Shaping a nanobody against a sigma-70 region 2 domain

The target is an RNA polymerase sigma-70 region 2 domain-containing protein from the FCB group of bacteria.

Target sequence: MDTVSRGVLLNLELHDAQLVSAVLAGDRSAYDVLRRRYKNLVYGVALSLIEGFDDAESAAQESFVQAYLTLDRLENPDRFGAWVNGICCNISRM

Starting nanobody, numbered sequentially rather than by an antibody scheme: QVKLEESGGGLVQAGRSLRLSCAASEHLDNFGLIGWFRQAPGKERESVAVIRWRIDSTSYADSVKGRFTISRDNAKKTLYLQMNSLKPEDTAVYYCAAFSRSSRGEFSWGQGTQVTVSS

In silico complex, binder last:
Amino acid sequence: MDTVSRGVLLNLELHDAQLVSAVLAGDRSAYDVLRRRYKNLVYGVALSLIEGFDDAESAAQESFVQAYLTLDRLENPDRFGAWVNGICCNISRM
Amino acid sequence: QVKLEESGGGLVQAGRSLRLSCAASEHLDNFGLIGWFRQAPGKERESVAVIRWRIDSTSYADSVKGRFTISRDNAKKTLYLQMNSLKPEDTAVYYCAAFSRSSRGEFSWGQGTQVTVSS
Repeated sequence: MDTVSRGVLLNLELHDAQLVSAVLAGDRSAYDVLRRRYKNLVYGVALSLIEGFDDAESAAQESFVQAYLTLDRLENPDRFGAWVNGICCNISRM
Repeated sequence: QVKLEESGGGLVQAGRSLRLSCAASEHLDNFGLIGWFRQAPGKERESVAVIRWRIDSTSYADSVKGRFTISRDNAKKTLYLQMNSLKPEDTAVYYCAAFSRSSRGEFSWGQGTQVTVSS
């Protein structure tokens, strides 16, 4: 198993805190795991607050972008899901 | 746990109609959102039609507007999808799903009902 394949398999089984740490250390593939893990939850938040499926999807995508850019501000890495939901609520109310 | 059970799927000719039902174990207005989603083979699940109680709105995917109608019977805890003028492109597994914004927010999903539209 090469290093890239092993890294992907390990990331899929990791808890949120481990994934957050990996992203902060430069492993961008760990963020793809976090996005996939929480995309339906974040989209559900946006969809409940925003009329229009395209606008709700855009708000959900923007939420993950903002979460990535400010990831170092996450105080409890185990709470990534709740944190990105909060970002989505703020964006969706605009 | 919320339970959702779809029924009414089947094989129909293009141009015909079907009505899907979703029986819920709770009152429908307990959710922030409830609606219909579908997944065609090899594609990601997509939103078809939703009702939102928080902002009192209903939305449809562009591909189904004017052909599909979402409705509800709160007394029977049942969500409906009336699907008219069906096209082969509507072929998918249709899911009823509800979203709650309580504690962590999550979708509850039904098992799905297959809709197949033949030309």

Every structure and every shift in binding described here comes from computation, and none has been checked by experiment.

The first trial, R101S/G105F, gives what is predicted to be a worse binder than the starting design, our initial template. Both replacements lie in CDR3, where R101 sits near the like charge of target R93 and G105 grazes target L41. Removing a repulsion looks helpful on paper, but the variant has no reliable placement on the target, so we cannot tell which replacement does the harm. The template stays.

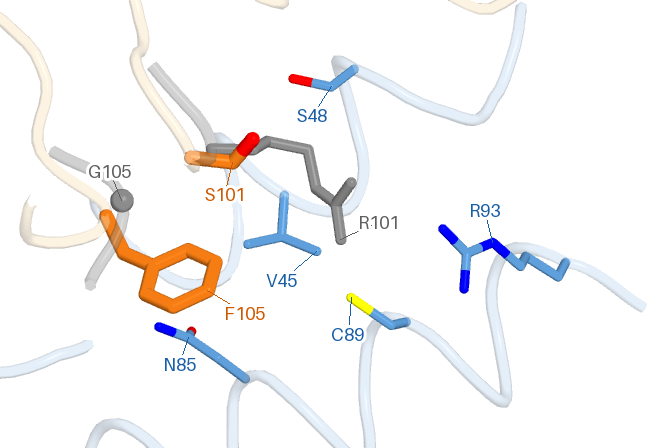
R101S/G105F near target V45, S48 and R93, with old side chains in gray, new ones in orange and target residues in blue. Throughout, dashed lines are the polar contacts of just the one model drawn; the text follows the consensus of the predictions, so the two can differ.

Modelling L33F, in CDR1, against the target places it above the template. Leucine rests on target L47 and S48; phenylalanine keeps both and also reaches target G44. A glycine leaves an exposed, flat patch on a helix, which an aromatic ring plausibly covers better. Nearby, binder F99 gains contact with target L41, while binder F37 loses target L47. F33 enters the template.

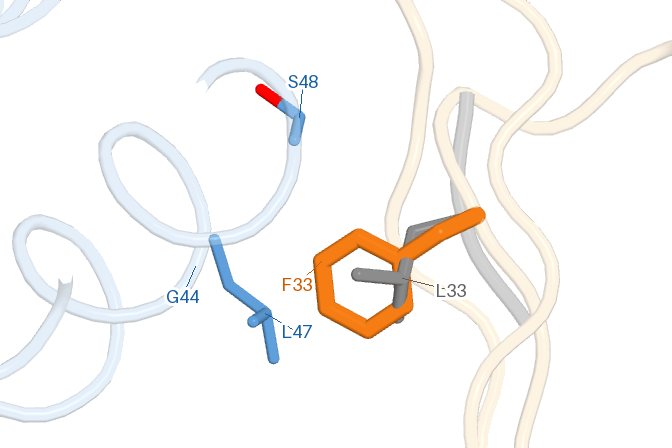
L33F beside target G44, L47 and S48.

We try S59L in CDR2, and predicted binding drops sharply. Serine hydrogen-bonds to the backbone of target E51 and lies against target F53. Leucine keeps the F53 contact, but its side chain cannot form the bond. Binder R52 gains a salt bridge with target E51 while losing its bond to the backbone of target L47, and binder I55 leaves target L49. Hydrogen bonds to the target backbone seem to be worth more here than the new charge pair. S59 stays.

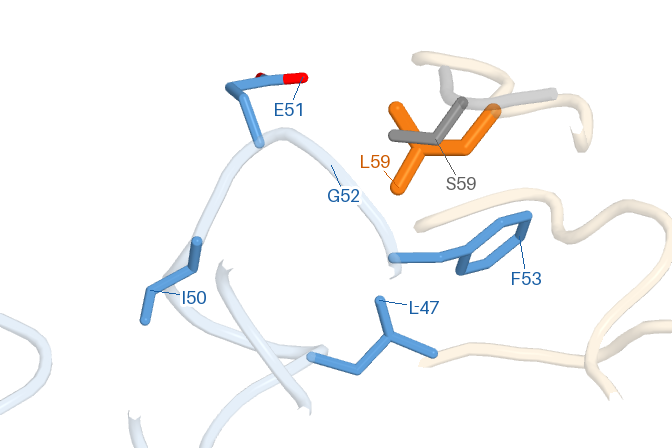
S59L with target L47 and I50 through F53.

Computed against the template, N30S comes out flat for binding. Neither asparagine nor serine at this CDR1 position makes lasting contact with the target, which fits the neutral result. The template keeps N30.

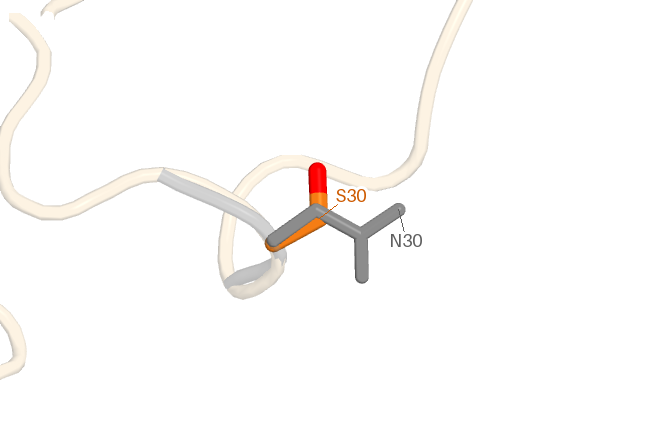
N30S, with no target residue near enough to be drawn.

The CDR2 pair W53I/S59D probably makes a worse binder, according to the prediction. Position 53 has no persistent target contact with either residue. At 59, aspartate stays against target F53 and moves the backbone hydrogen bond from target E51 to G52. Meanwhile binder R52 loses contact with target S48, and binder I55 with target L49. Removing the tryptophan may alter how the loop sits, but this trial cannot separate the replacements. Neither is kept.

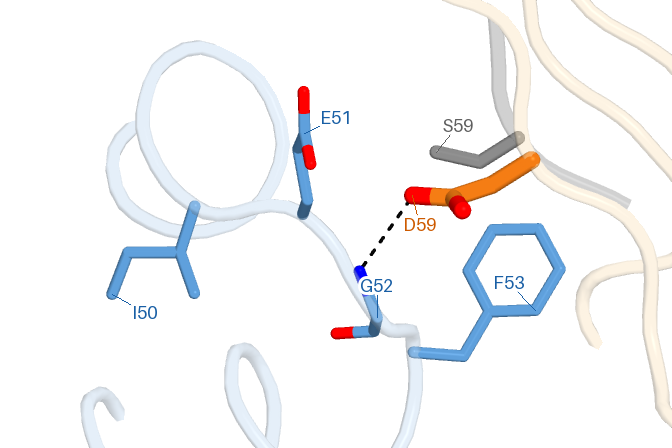
S59D beside target I50, E51, G52 and F53.

The calculation places G32N/E106G above the template. In CDR1, G32 has no lasting contact, whereas asparagine just reaches target S48. In CDR3, position 106 brushes target L41 both before and after. Binder V50 also loses a contact with target L47. These small differences do not explain the gain, and both replacements go into the template together.

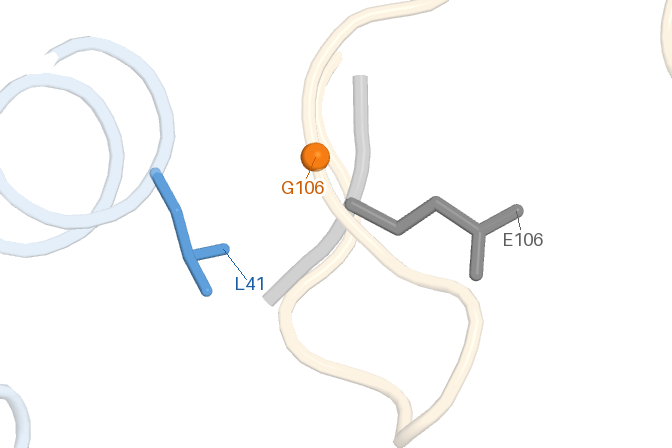
E106G near target L41.

With S59D/G105T, binding to the target rises in the model. D59 again bonds to the backbone of target G52 in place of E51, and now lies against both E51 and F53. T105 only skims target L41, as glycine did. Since S59D has appeared in both a losing and a winning pair, it is at least tolerated in this setting. That casts suspicion on W53I in the earlier trial, although the template has also changed since then. D59 and T105 are both carried forward, with the credit undivided.

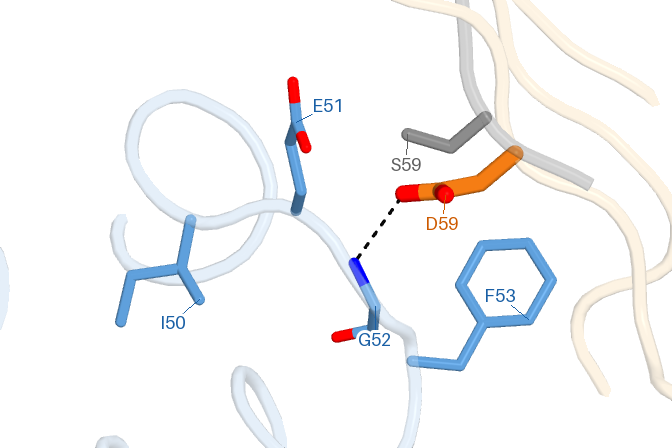
S59D alongside the target stretch from I50 to F53.

For V50K/F99L, the computed outcome is strongly negative for binding. In the template, V50 of CDR2 touches target F53, and F99 of CDR3 covers target L41, G44 and V45. The variant has no dependable bound structure. Lysine presumably brings a charge into a nonpolar contact, and leucine offers less flat surface than the ring, so either could be responsible. The template is unchanged.

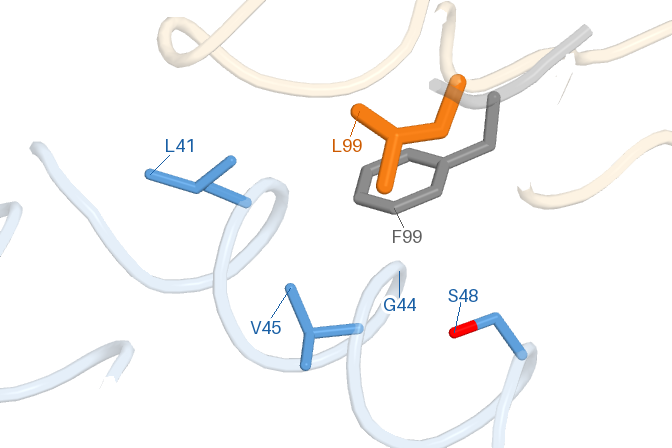
F99L with target L41, G44, V45 and S48.

R52M/T105L is predicted to be a much worse binder. R52, in CDR2, hydrogen-bonds to the backbone of target L47 and I50 and leans on L47 and S48, just where the helix turns into a loop. Arginine suits such a place because helix ends expose carbonyl oxygens, to which a methionine side chain cannot donate. T105 has only a glancing contact with target L41, making R52M the likelier cause, though the variant cannot be placed with any certainty. Both replacements are dropped.

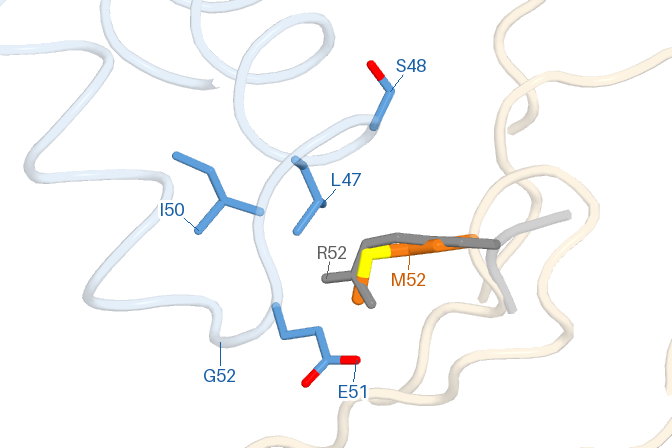
R52M with target L47, S48 and I50 through G52, the variant overlaid on the template's pose.

Modelling F107N, in CDR3, puts it far below the template. Phenylalanine lies over target N40 and G44. With asparagine the binder shifts position, residue 107 ends up loosely beside target L47, I50 and E51, and binder D59 loses its contact with target E51. As a single replacement, this is good evidence that the ring helps hold the binder in register along the helix. F107 stays.

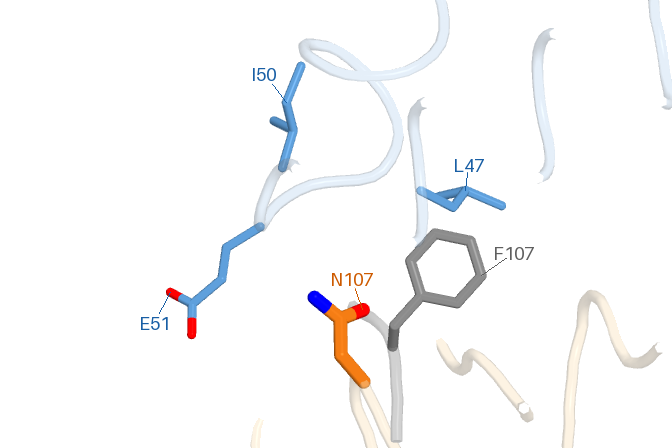
F107N near target L47, I50 and E51, with the old binder overlaid on the new pose.

We try F99P/R101K in CDR3, and modelled binding falls steeply. No trustworthy complex emerges. Proline removes the ring that covers target L41, G44 and V45 and also restricts the backbone, while lysine keeps the positive charge that binder R101 holds near target R93. The proline is the more drastic change and the natural suspect, but it is not tested alone. Neither is adopted.

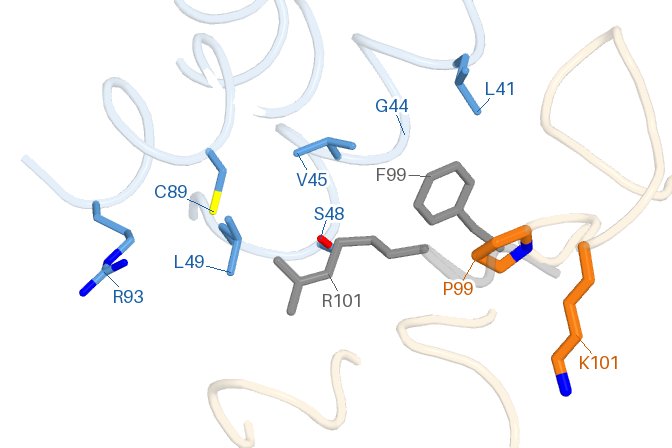
F99P/R101K with target L41, G44, V45, S48 and R93.

Computed against the template, F33W is strongly negative for binding. Tryptophan keeps the contacts with target G44, L47 and S48 and even adds a hydrogen bond to the G44 backbone, so the contacts do not account for the loss. Phenylalanine outperforms both the smaller leucine and the larger tryptophan, which suggests a site with a preferred size and shape. F33 stays.

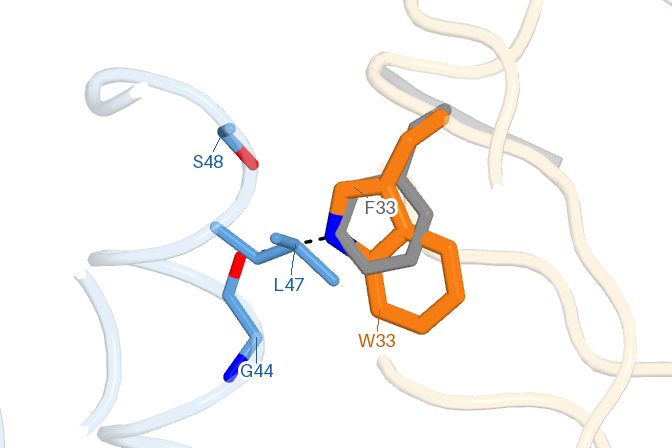
F33W beside target G44, L47 and S48.

R52V/R104H is expected to be a far worse binder, and its position on the target is unresolved. In CDR3, R104 only grazes target L41. Valine at 52, however, has neither the reach nor the donors to bond to the backbone of target L47 and I50. This echoes the methionine trial and points toward a need for R52, although each loss comes with a second replacement. The template keeps both arginines.

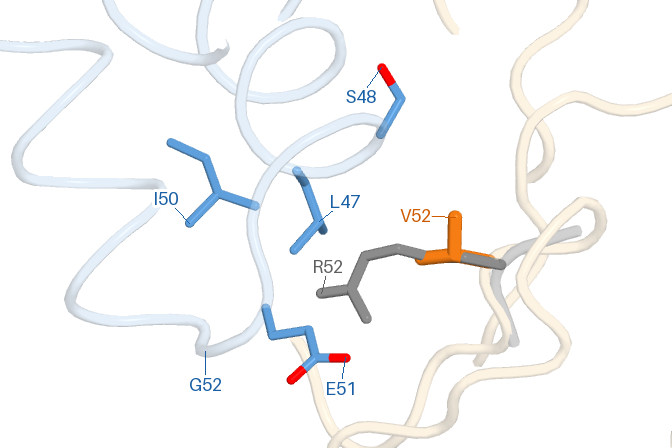
R52V with target L47, S48 and I50 through G52, the variant superimposed on the template's pose.

The calculation ranks V50E/R101Y far below the template and yields no convincing bound arrangement. Tyrosine removes the like-charge pairing with target R93, while glutamate puts a charge where valine meets target F53. Charges of both signs at binder position 50 have now accompanied large losses, consistent with a preference for a nonpolar residue, though R101Y may contribute. The template stays.

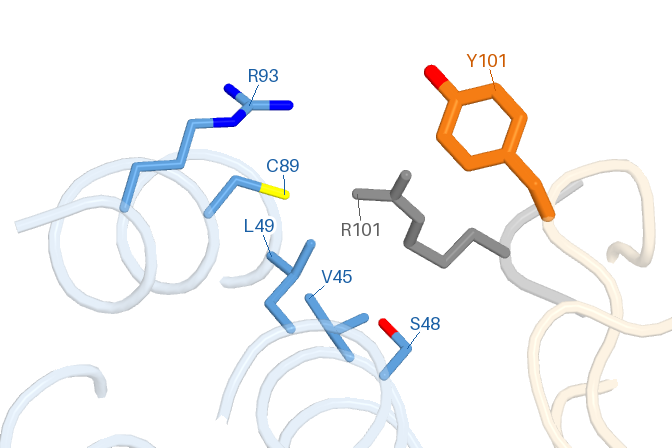
R101Y near target V45, S48, L49 and R93, the variant overlaid on the template's pose.

With F33W/F99W, predicted binding drops a long way. W33 makes the same contacts as when tried alone. W99 keeps target G44 and V45 but trades L41 for S48, and binder N32 loses its own contact with target S48. Because F33W is already very costly by itself, we learn little about tryptophan at 99. Both phenylalanines remain.

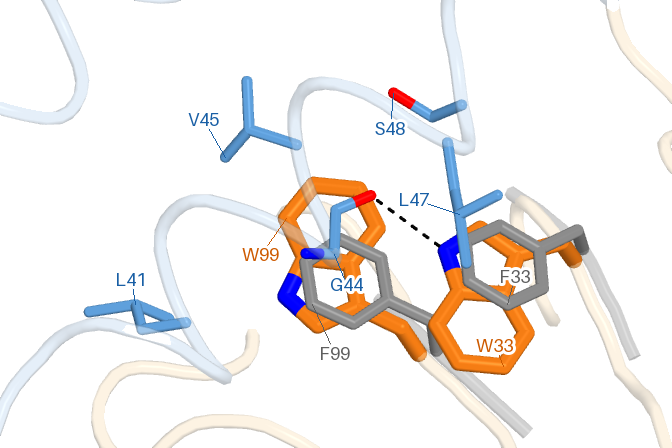
F33W/F99W with target L41, G44, V45, L47 and S48.

The computed outcome for T105V/F107V, both in CDR3, is heavily negative for binding. T105 had skimmed target L41, and F107 had covered target N40 and G44; each valine instead makes a backbone hydrogen bond with N40. Binder W109 also bonds to target N40, and binder F37 meets target Y43 and L47, while binder N32 loses target S48 and binder F99 loses target L41. The new contacts apparently do not make up for those lost, which agrees with F107N on the value of the ring. Neither valine is kept.

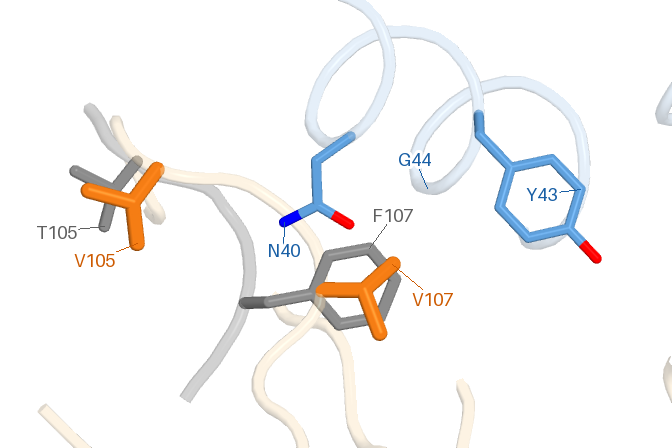
T105V/F107V beside target N40, Y43 and G44.

I55G, in CDR2, is probably a better binder by prediction. Isoleucine brushes target L49, I50 and E51, whereas glycine makes no lasting contact. The gains appear elsewhere: binder R52 now rests against target E51, and binder R101 hydrogen-bonds to target S48. Removing a bulky, marginal side chain, or freeing the backbone, may let the other residues settle more closely. G55 joins the template.

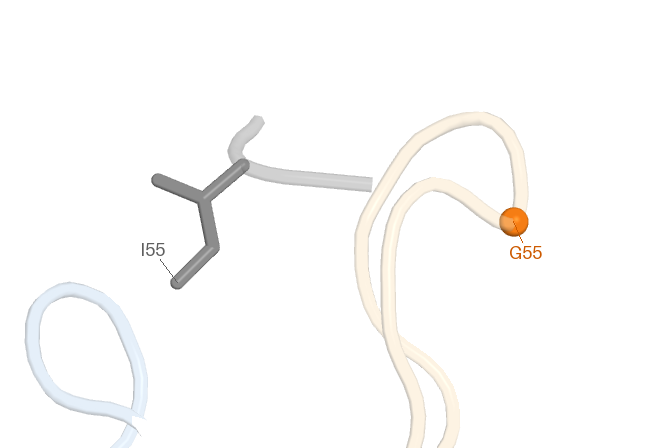
I55G, with the old binder overlaid on the new pose and no target residue close enough to be drawn.

Modelling S57H/F99H places it far below the template, with no well-defined complex. S57, in CDR2, has only slight contact with target E51, while binder F99 now spans target L41, G44, V45 and S48. Histidine keeps a ring but is smaller and more polar, and is probably a poor match for this largely nonpolar patch. A contribution from S57H cannot be excluded, and both are discarded.

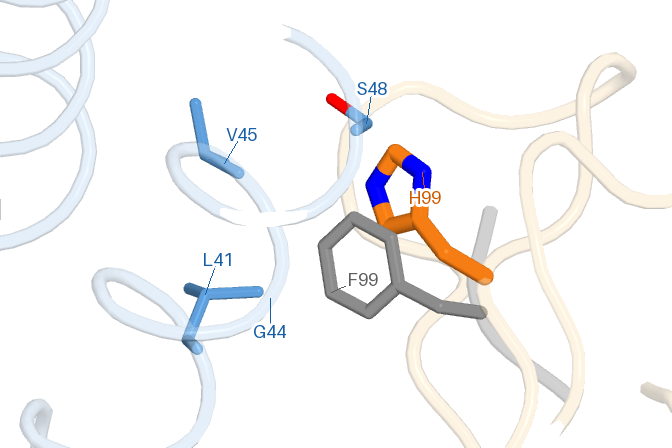
F99H with target L41, G44, V45 and S48.

The best design overall carries G32N/L33F/I55G/S59D/G105T/E106G. It is predicted to bind far better than the start, and its interface is modelled with confidence.

Final sequence: QVKLEESGGGLVQAGRSLRLSCAASEHLDNFNFIGWFRQAPGKERESVAVIRWRGDSTDYADSVKGRFTISRDNAKKTLYLQMNSLKPEDTAVYYCAAFSRSSRTGFSWGQGTQVTVSS

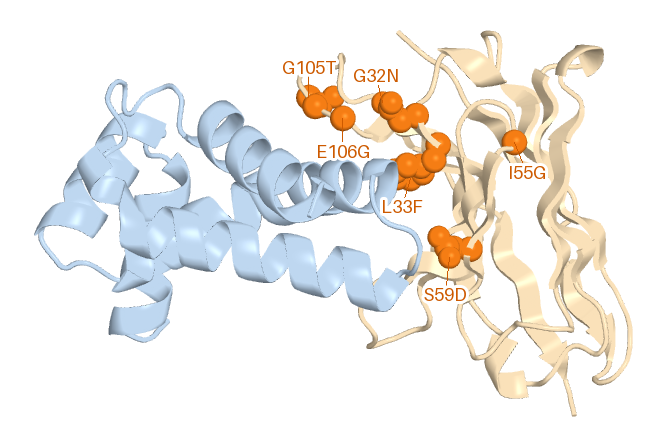
The whole final complex, with the target in pale blue, the binder in pale orange and side chains that differ from the start as orange spheres.

Against this target, the predictions favor phenylalanine at binder positions 33, 99 and 107, gathered around target G44 and covering the helix face from N40 to S48. Single replacements support this at 33 and 107, while the case for 99 rests on paired ones. Where the helix ends, they favor side chains that hydrogen-bond to the target backbone: arginine at binder position 52, and a small polar residue, aspartate or serine, at 59. A small nonpolar residue at binder position 50 appears to suit target L47 and F53, and glycine is preferred to isoleucine at 55. The framework also takes part, though no trial tests it: binder E44 forms a salt bridge with target K39, binder S47 bonds to target Y43, and binder S47 and A61 touch target F53.

The predictions disfavor tryptophan at binder position 33, leucine at 59 and loss of the ring at 107. With less certainty, they also disfavor a charge at 50 and replacing R52 or F99. An extra hydrogen bond or salt bridge is no assurance of stronger predicted binding, so preserve the fit of the rings and the bonds to the target backbone first.